# Side-chain chemistry at a nanobody interface with a divalent cation tolerance protein

The starting design is a nanobody that rests its three complementarity-determining regions (CDRs) against a periplasmic divalent cation tolerance protein from Actinomycetes. All structures and effects on binding described here are computed, not measured. Residues are numbered sequentially along each chain, without an antibody numbering scheme.

Target sequence: MSGQLATLGSAIRSERDDVTDEHVVVISTTDSAESAAELAKAIVDARLAACVQVSSPIRSVYRWDGVVQDDQEWQLWIKSARDRLDELTAFIKANHSYDTPEVVALPIVGGNPDYLKWITDETRG

Starting nanobody: QVQLQESGGGLVQAGGSLRLSCAASGSISRIVDMGWYRQAPGKQRELVAAITILGITKYANSVKGRFTISRDNAANTVYLQMNSLKPEDTAVYYCNVEVPIGRPGRADYWGQGTQVTVSS

Co-folded model of the target and the binder:
């Protein structure tokens, strides 16, 4: 539970939010620009996000099966409503090119209310 | 391990049709990409058609408009409907599936091949 109005002392942070008013950025990565674009389109078409931004290539360093890897990957930055997160996570897992895909959610603690409302409106269904 | 069973090849007159099927079996949680390749005698193996887990298709220019790839994810099966066949389509057709094996990385599995012969 949270207030919809900020007091002067709490203008920087929202302390208590209704889950239906909360927004998230979900981060995932893929092994090609094509797979990232395909997944991005599928997510938006399913109304599981309002927007998916695909990065330029990134460099990923990580350990897998005891070996440090150094790979090129593409990030997806997915703007969605908190109440869609479980379904979005399941969707990405089912349609991802990786066996163990990154699906990590970060809270959007505030921003342009018109933009946040747009995220809510585009993820109803 | 993943095993592929291809079917549907054979001899057909030019202008005819064939439908290829390839069923994948074994311990499979999911298949990422599926496709058909072909190899004529003395030529390199070439991509004919591919379909992603999301159903997005890609075709060689020589078959576009005549061939249709589809997949049944529940059955782990890929199909190639080949219409308006030409003698130039004569080849061994191979099924290919890609299975994820880690964070990145995919393992390729190939069928034994099925002969398609188009007589003039």
């Amino acid at each position: 539970m949270s207030g919809q109005l900020a007091t002067l002392g709490s203008a920087i942070r929202s302390e208590r939010d209704d889950v239906t008013d909360e927004h998230v950025v979900v981060i995932s990565t893929t092994d090609s620009a094509e797979s990232a674009a395909e997944l991005a389109k599928a997510i938006v078409d399913a109304r599981l996000a309002a927007c998916v931004q695909v990065s330029s290539p990134i460099r990923s360093v990580y350990r897998w099966d005891g070996v440090v890897q150094d790979d090129q990957e593409w990030q997806l930055w997915i703007k969605s409503a908190r109440d869609r997160l479980d379904e979005l996570t399941a969707f990405i897992k089912a349609n991802h090119s990786y066996d163990t895909p990154e699906v990590v959610a970060l809270p959007i603690v505030g921003g342009n209310p018109d933009y946040l409302k747009w995220i809510t409106d585009e993820t109803r269904g | 391990q993943v095993q592929l069973q291809e079917s549907g090849g054979g001899l057909v007159q030019a202008g005819g049709s064939l439908r290829l099927s390839c069923a994948a079996s074994g311990s499979i949680s999911r298949i990422v990409d599926m496709g058909w390749y072909r190899q004529a005698p003395g030529k390199q193996r070439e991509l004919v058609a591919a379909i992603t887990i999301l159903g997005i298709t890609k075709y060689a220019n020589s078959v576009k408009g005549r061939f249709t790839i589809s997949r049944d994810n529940a059955a782990n099966t890929v199909y190639l409907q080949m219409n308006s066949l030409k003698p130039e389509d004569t080849a061994v057709y191979y099924c290919n599936v890609e299975v994820p094996i880690g964070r990145p990385g995919r393992a390729d599995y190939w069928g034994q091949g099925t002969q398609v012969t188009v007589s003039s």

In CDR1, Arg30 hydrogen-bonds to the backbone of target His96 and Tyr98, while Val32 lies against Ser97. In CDR2, Ile53, Leu54 and Ile56 cover a helical surface formed by target Glu38, Ala42 and Asn95. In CDR3, Pro100 and Gly102 meet target Asp99, Arg103 and Pro104 lie against an aromatic patch of Tyr62, Trp64 and Tyr98, and Arg106 pairs with Asp31. Each variant is built on, and compared with, the best design so far, called the reference.

## The contacts around target Tyr98

With glycine 102 to valine and arginine 103 to leucine, the complex is likely looser than with the reference. Gly102 originally forms a backbone hydrogen bond with target Asp99, and Arg103 combines aromatic packing with salt bridges to target Glu73 and Glu102. Leucine cannot supply that charge, but the variant has no reliable pose, so the cause remains uncertain.

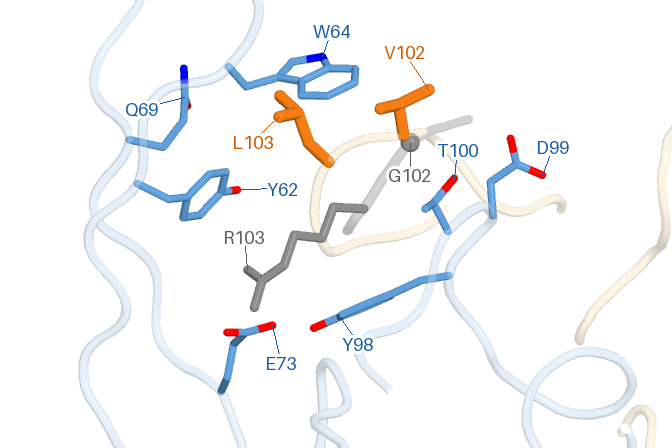
Glycine 102 to valine and arginine 103 to leucine near target Tyr62, Trp64, Glu73 and Asp99, with old side chains gray, new ones orange and target residues blue. These views use one predicted model apiece and draw its polar contacts as dashes; the text counts only contacts that most of the models share.

Changing arginine 30 to lysine and leucine 54 to tyrosine lowers the predicted affinity. The original residues hold the target's backbone and helical surface, respectively. The variant cannot be placed with confidence, and neither replacement can be blamed alone.

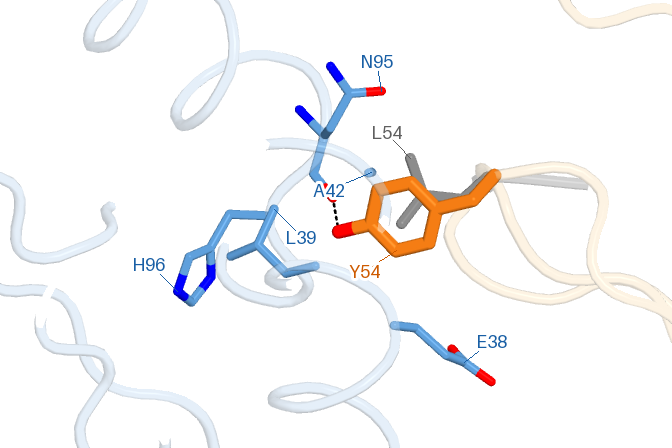
Leucine 54 to tyrosine beside target Glu38, Leu39, Ala42 and Asn95.

The variant combining arginine 30 to lysine with proline 104 to lysine is predicted to be a much stronger binder. Lys30 keeps the bonds to the backbone of target His96 and Tyr98 and also reaches that of Lys93. Lys104 gives up proline's contact with target Tyr62, but stays against Tyr98, touches Asp31 and forms a salt bridge with Asp71. Nearby, Leu54 gains target Leu39, and Arg103 gains a hydrogen bond to Tyr62 while losing its bridge to Glu102. Either lysine may contribute, and both enter the reference.

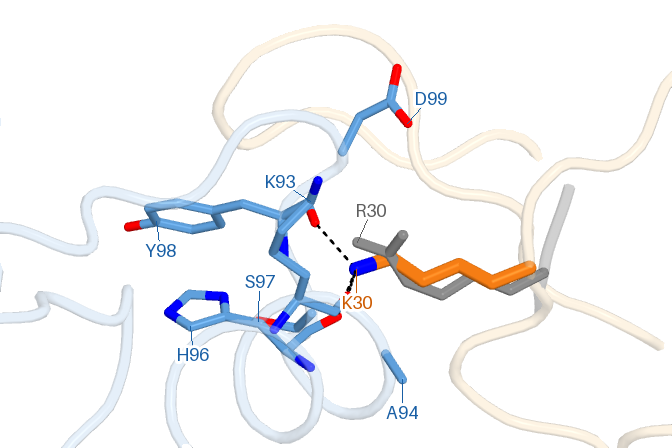
Arginine 30 to lysine beside target Lys93, His96 and Tyr98.

The complex bearing proline 100 to arginine and lysine 104 to phenylalanine is likely far looser. No dependable pose emerges. Losing the bridge to target Asp71 could be responsible, as could removing a proline that rests on Asp99 and may stiffen CDR3.

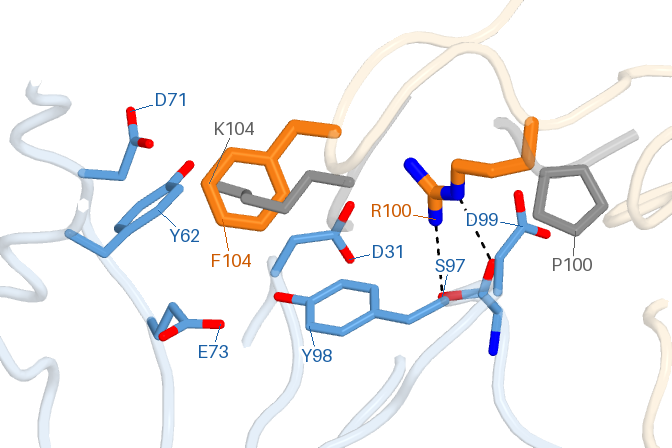
Proline 100 to arginine and lysine 104 to phenylalanine near target Asp71, Tyr98 and Asp99.

On its own, arginine 106 to asparagine weakens the modelled association. In this reference Arg106 only grazes target Asp31 and Ser97, and asparagine grazes Ser97 alone. Such faint contacts explain little, although a positive charge may be useful near this acidic surface.

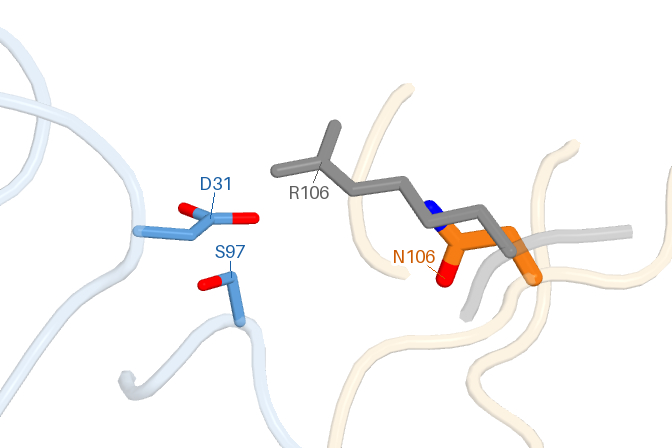
Arginine 106 to asparagine near target Asp31 and Ser97.

## The helix bearing target Glu38 and the aromatic patch

The isoleucine 56 to tryptophan variant is expected to bind more strongly than the reference. Isoleucine touches only target Glu38, whereas the broad indole ring extends over Ala37 and Lys41 as well. Covering more of the helix plausibly accounts for the gain, and Trp56 is carried forward.

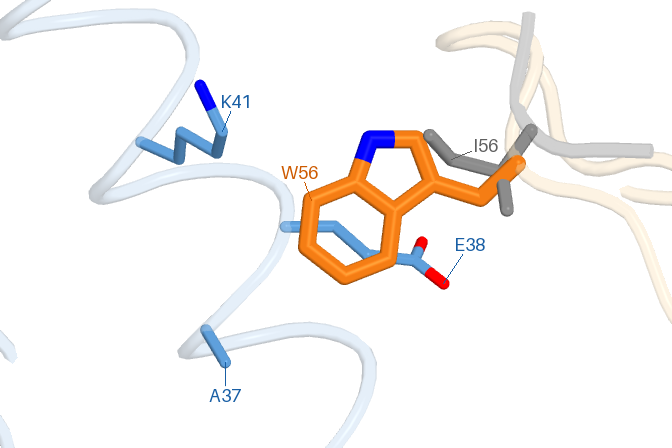
Isoleucine 56 to tryptophan against target Ala37, Glu38 and Lys41.

With leucine 54 to phenylalanine and glycine 102 to asparagine, the complex is likely much looser. Phe54 meets the same target residues as leucine, but neighbouring Ile53 loses target Asn95. Asn102 touches target Trp64 and keeps the backbone bond to Asp99, while losing one that the reference makes to Thr100. Added bulk at either site may disturb the fit.

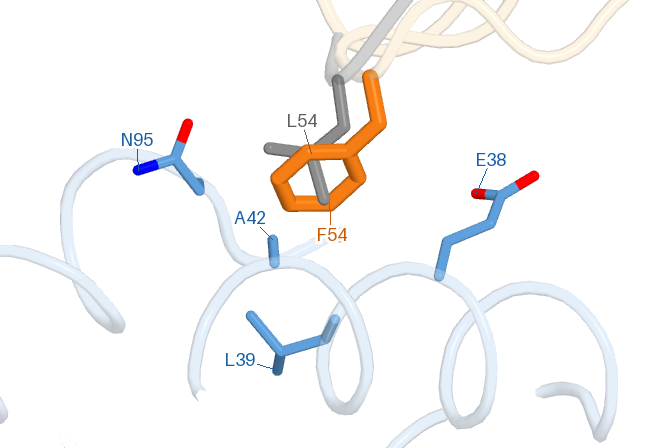
Leucine 54 to phenylalanine against target Glu38, Leu39, Ala42 and Asn95.

Together, serine 29 to asparagine and arginine 103 to threonine reduce the computed affinity. Asn29 hydrogen-bonds to target Asp99, which serine scarcely reaches. Thr103, however, touches only target Thr100, abandoning the aromatic patch and Glu73. Lys104 picks up target Tyr62 and Glu73, apparently without making good the loss.

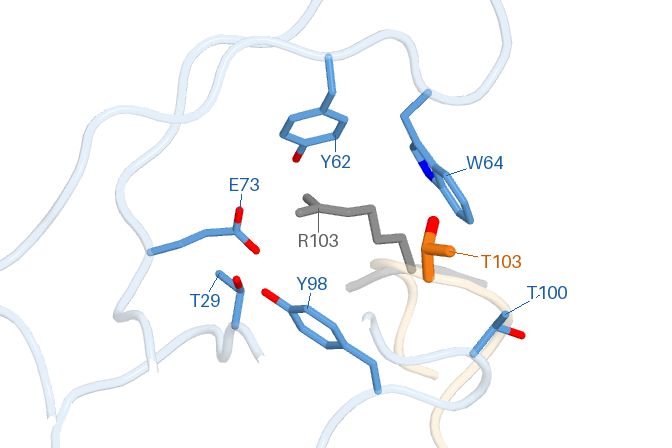
Arginine 103 to threonine near target Tyr62, Trp64, Glu73, Tyr98 and Thr100.

The variant with serine 29 to lysine and tryptophan 56 to arginine is a stronger predicted binder. Lys29 turns a marginal contact with target Asp99 into a salt bridge and a hydrogen bond to its backbone. Arg56 trades tryptophan's coverage of target Ala37 and Lys41 for packing on Glu34, with a salt bridge and a backbone hydrogen bond to Glu38. Both replacements set positive charge against carboxylates, though their shares cannot be separated, and both join the reference.

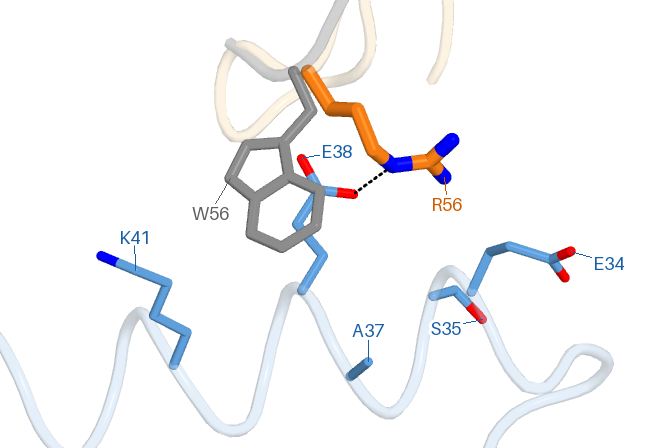
Tryptophan 56 to arginine beside target Glu34, Ala37, Glu38 and Lys41.

## The surface around target Asn95 and the CDR3 contacts

The complex bearing lysine 30 to phenylalanine and isoleucine 53 to phenylalanine is likely far looser. Its pose is unresolved, so any explanation is tentative. A phenyl ring cannot donate lysine's hydrogen bonds to the target backbone, and may be too large where Ile53 meets target Asn95.

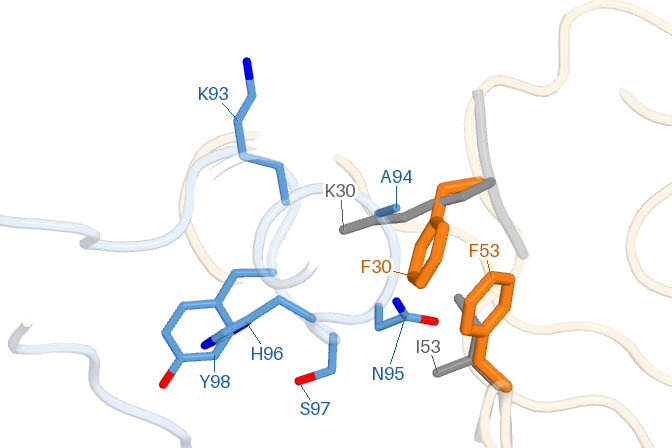
Lysine 30 to phenylalanine and isoleucine 53 to phenylalanine, laid onto the reference pose near target Lys93, Asn95, His96 and Tyr98.

Changing leucine 54 to glutamine and arginine 103 to tyrosine sharply lowers the predicted affinity. Gln54 hydrogen-bonds to the backbone of target Asn95 but leaves Leu39 and Ala42, while binder Thr52 and Arg56 lose hydrogen bonds to Glu38. Tyr103 preserves the aromatic packing, yet offers target Glu73 a neutral hydrogen bond in place of a salt bridge. The new polar contacts seem poor substitutes for nonpolar packing and charge pairing.

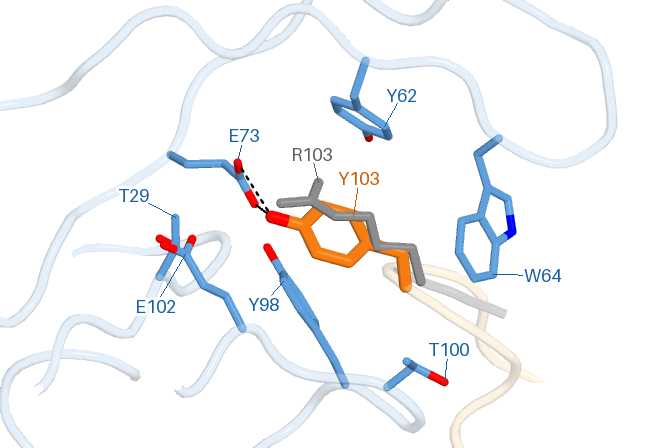
Arginine 103 to tyrosine among target Tyr62, Trp64, Glu73 and Tyr98.

The variant pairing leucine 54 to tyrosine with arginine 106 to phenylalanine is expected to be a much weaker binder. Tyr54 bonds to the backbone of target Asn95 but loses Ala42, and the hydrogen bonds from Thr52 and Arg56 to target Glu38 again disappear. Phe106 makes no lasting contact, where arginine made faint ones. A displaced CDR2 and the lost charge may both matter.

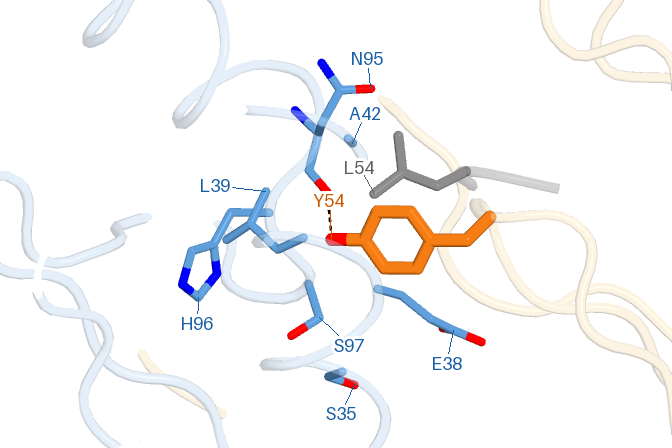
Leucine 54 to tyrosine beside target Glu38, Leu39, Ala42 and Asn95.

With arginine 103 to threonine alone, the complex is likely looser. Threonine retains target Tyr98 but loses Tyr62, Trp64 and the bridge to Glu73, and new contacts from binder Pro100 and Gly102 do not compensate. This isolates the value of arginine, which probably lies in having both the length to span the rings and a charged tip.

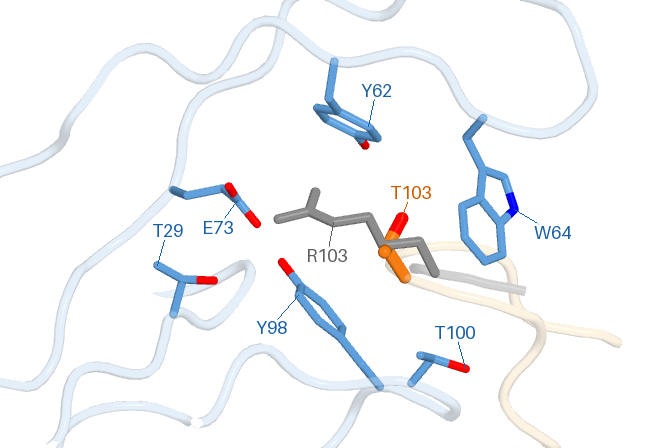
Arginine 103 to threonine near target Tyr62, Trp64, Glu73 and Tyr98.

The single replacement leucine 54 to lysine greatly weakens the modelled association. Lysine keeps target Glu38, Ala42 and Asn95, even hydrogen-bonding to the last, but loses Leu39, and Arg56 loses its backbone bond to Glu38. Despite the nearby glutamate, this site appears to prefer leucine's branched, nonpolar shape to a charge.

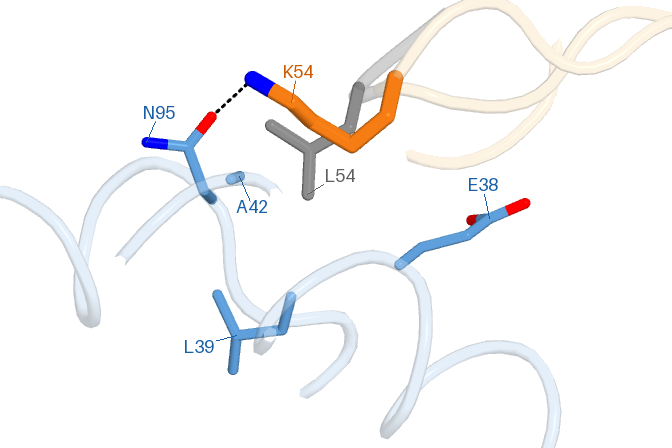
Leucine 54 to lysine against target Glu38, Leu39, Ala42 and Asn95.

The variant with arginine 56 to lysine and arginine 103 to asparagine is a weaker predicted binder. Lys56 keeps the backbone bond to target Glu38, but neither the salt bridge nor the packing on Glu34. Asn103 touches only target Trp64. Lys104 shifts toward target Tyr62 and Glu73, losing its packing on Asp71, and Gly102 loses its bond to Asp99. Both replacements shed contacts, so either may contribute.

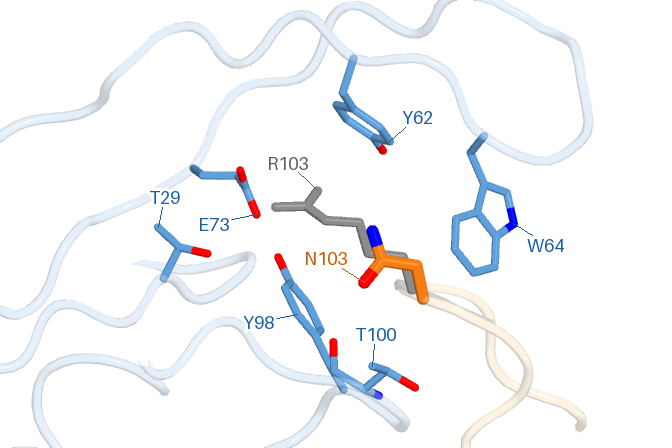
Arginine 103 to asparagine near target Tyr62, Trp64, Glu73 and Tyr98.

With leucine 54 to valine and glycine 102 to serine, the complex is likely much looser. The shorter valine no longer reaches target Leu39, and Ser102 touches Trp64 but forfeits the backbone bond to Asp99. Arg56 exchanges its backbone bond to target Glu38 for packing, and Arg106 gains a hydrogen bond to Ser97. These gains apparently fail to offset the losses.

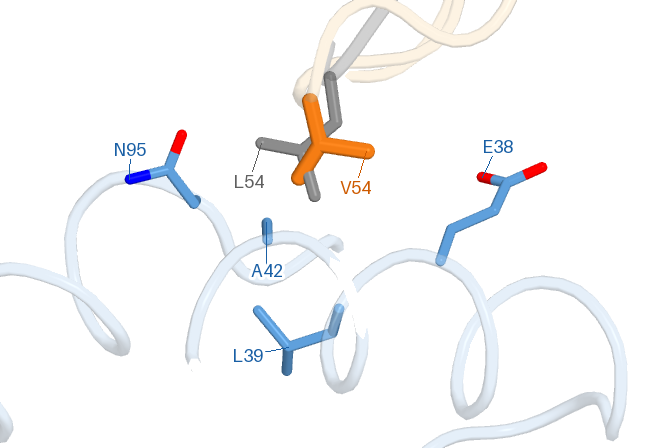
Leucine 54 to valine against target Glu38, Leu39, Ala42 and Asn95.

## What the target asks of a binder

The best design carries serine 29 to lysine, arginine 30 to lysine, isoleucine 56 to arginine and proline 104 to lysine. Its interface is modelled with confidence, and it is predicted to bind far more strongly than the starting design.

Final nanobody: QVQLQESGGGLVQAGGSLRLSCAASGSIKKIVDMGWYRQAPGKQRELVAAITILGRTKYANSVKGRFTISRDNAANTVYLQMNSLKPEDTAVYYCNVEVPIGRKGRADYWGQGTQVTVSS

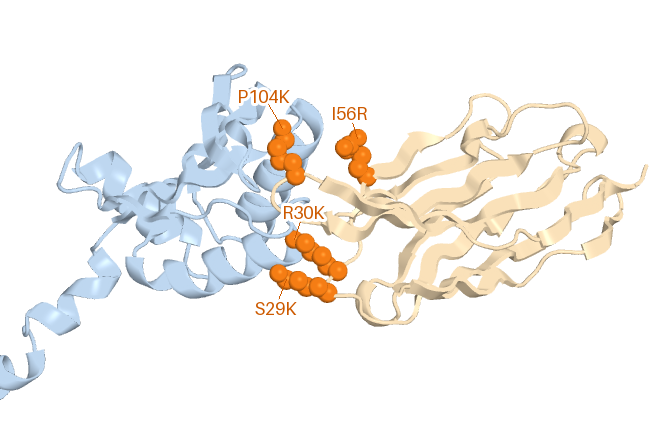
The final complex, with the target pale blue, the binder pale orange and the side chains that differ from the start as orange spheres.

The predictions favor long, positively charged side chains facing the target's carboxylates: Lys29 at Asp99, Arg56 at Glu38, Lys104 at Asp71, and Arg103 at Glu73, where it also spans the aromatic patch. Lys30 supplies hydrogen bonds to the target backbone around His96. The lysines and Arg56 arrived in pairs, so their individual worth is uncertain. Position 56 also accepts tryptophan's broad packing, and position 106 does better with arginine despite little contact.

At position 54 the predictions favor leucine, fitted against target Leu39 and Ala42. Every variant with a smaller, aromatic, polar or charged residue there fares worse, although only lysine is tested alone. Ile53, Pro100 and Gly102 are best retained, on the evidence of paired replacements only. The changes to avoid are short or uncharged residues at 103, side chains at 102, and, more tentatively, phenylalanine in place of the basic residues. A new hydrogen bond is unlikely to repay the loss of close packing or a salt bridge.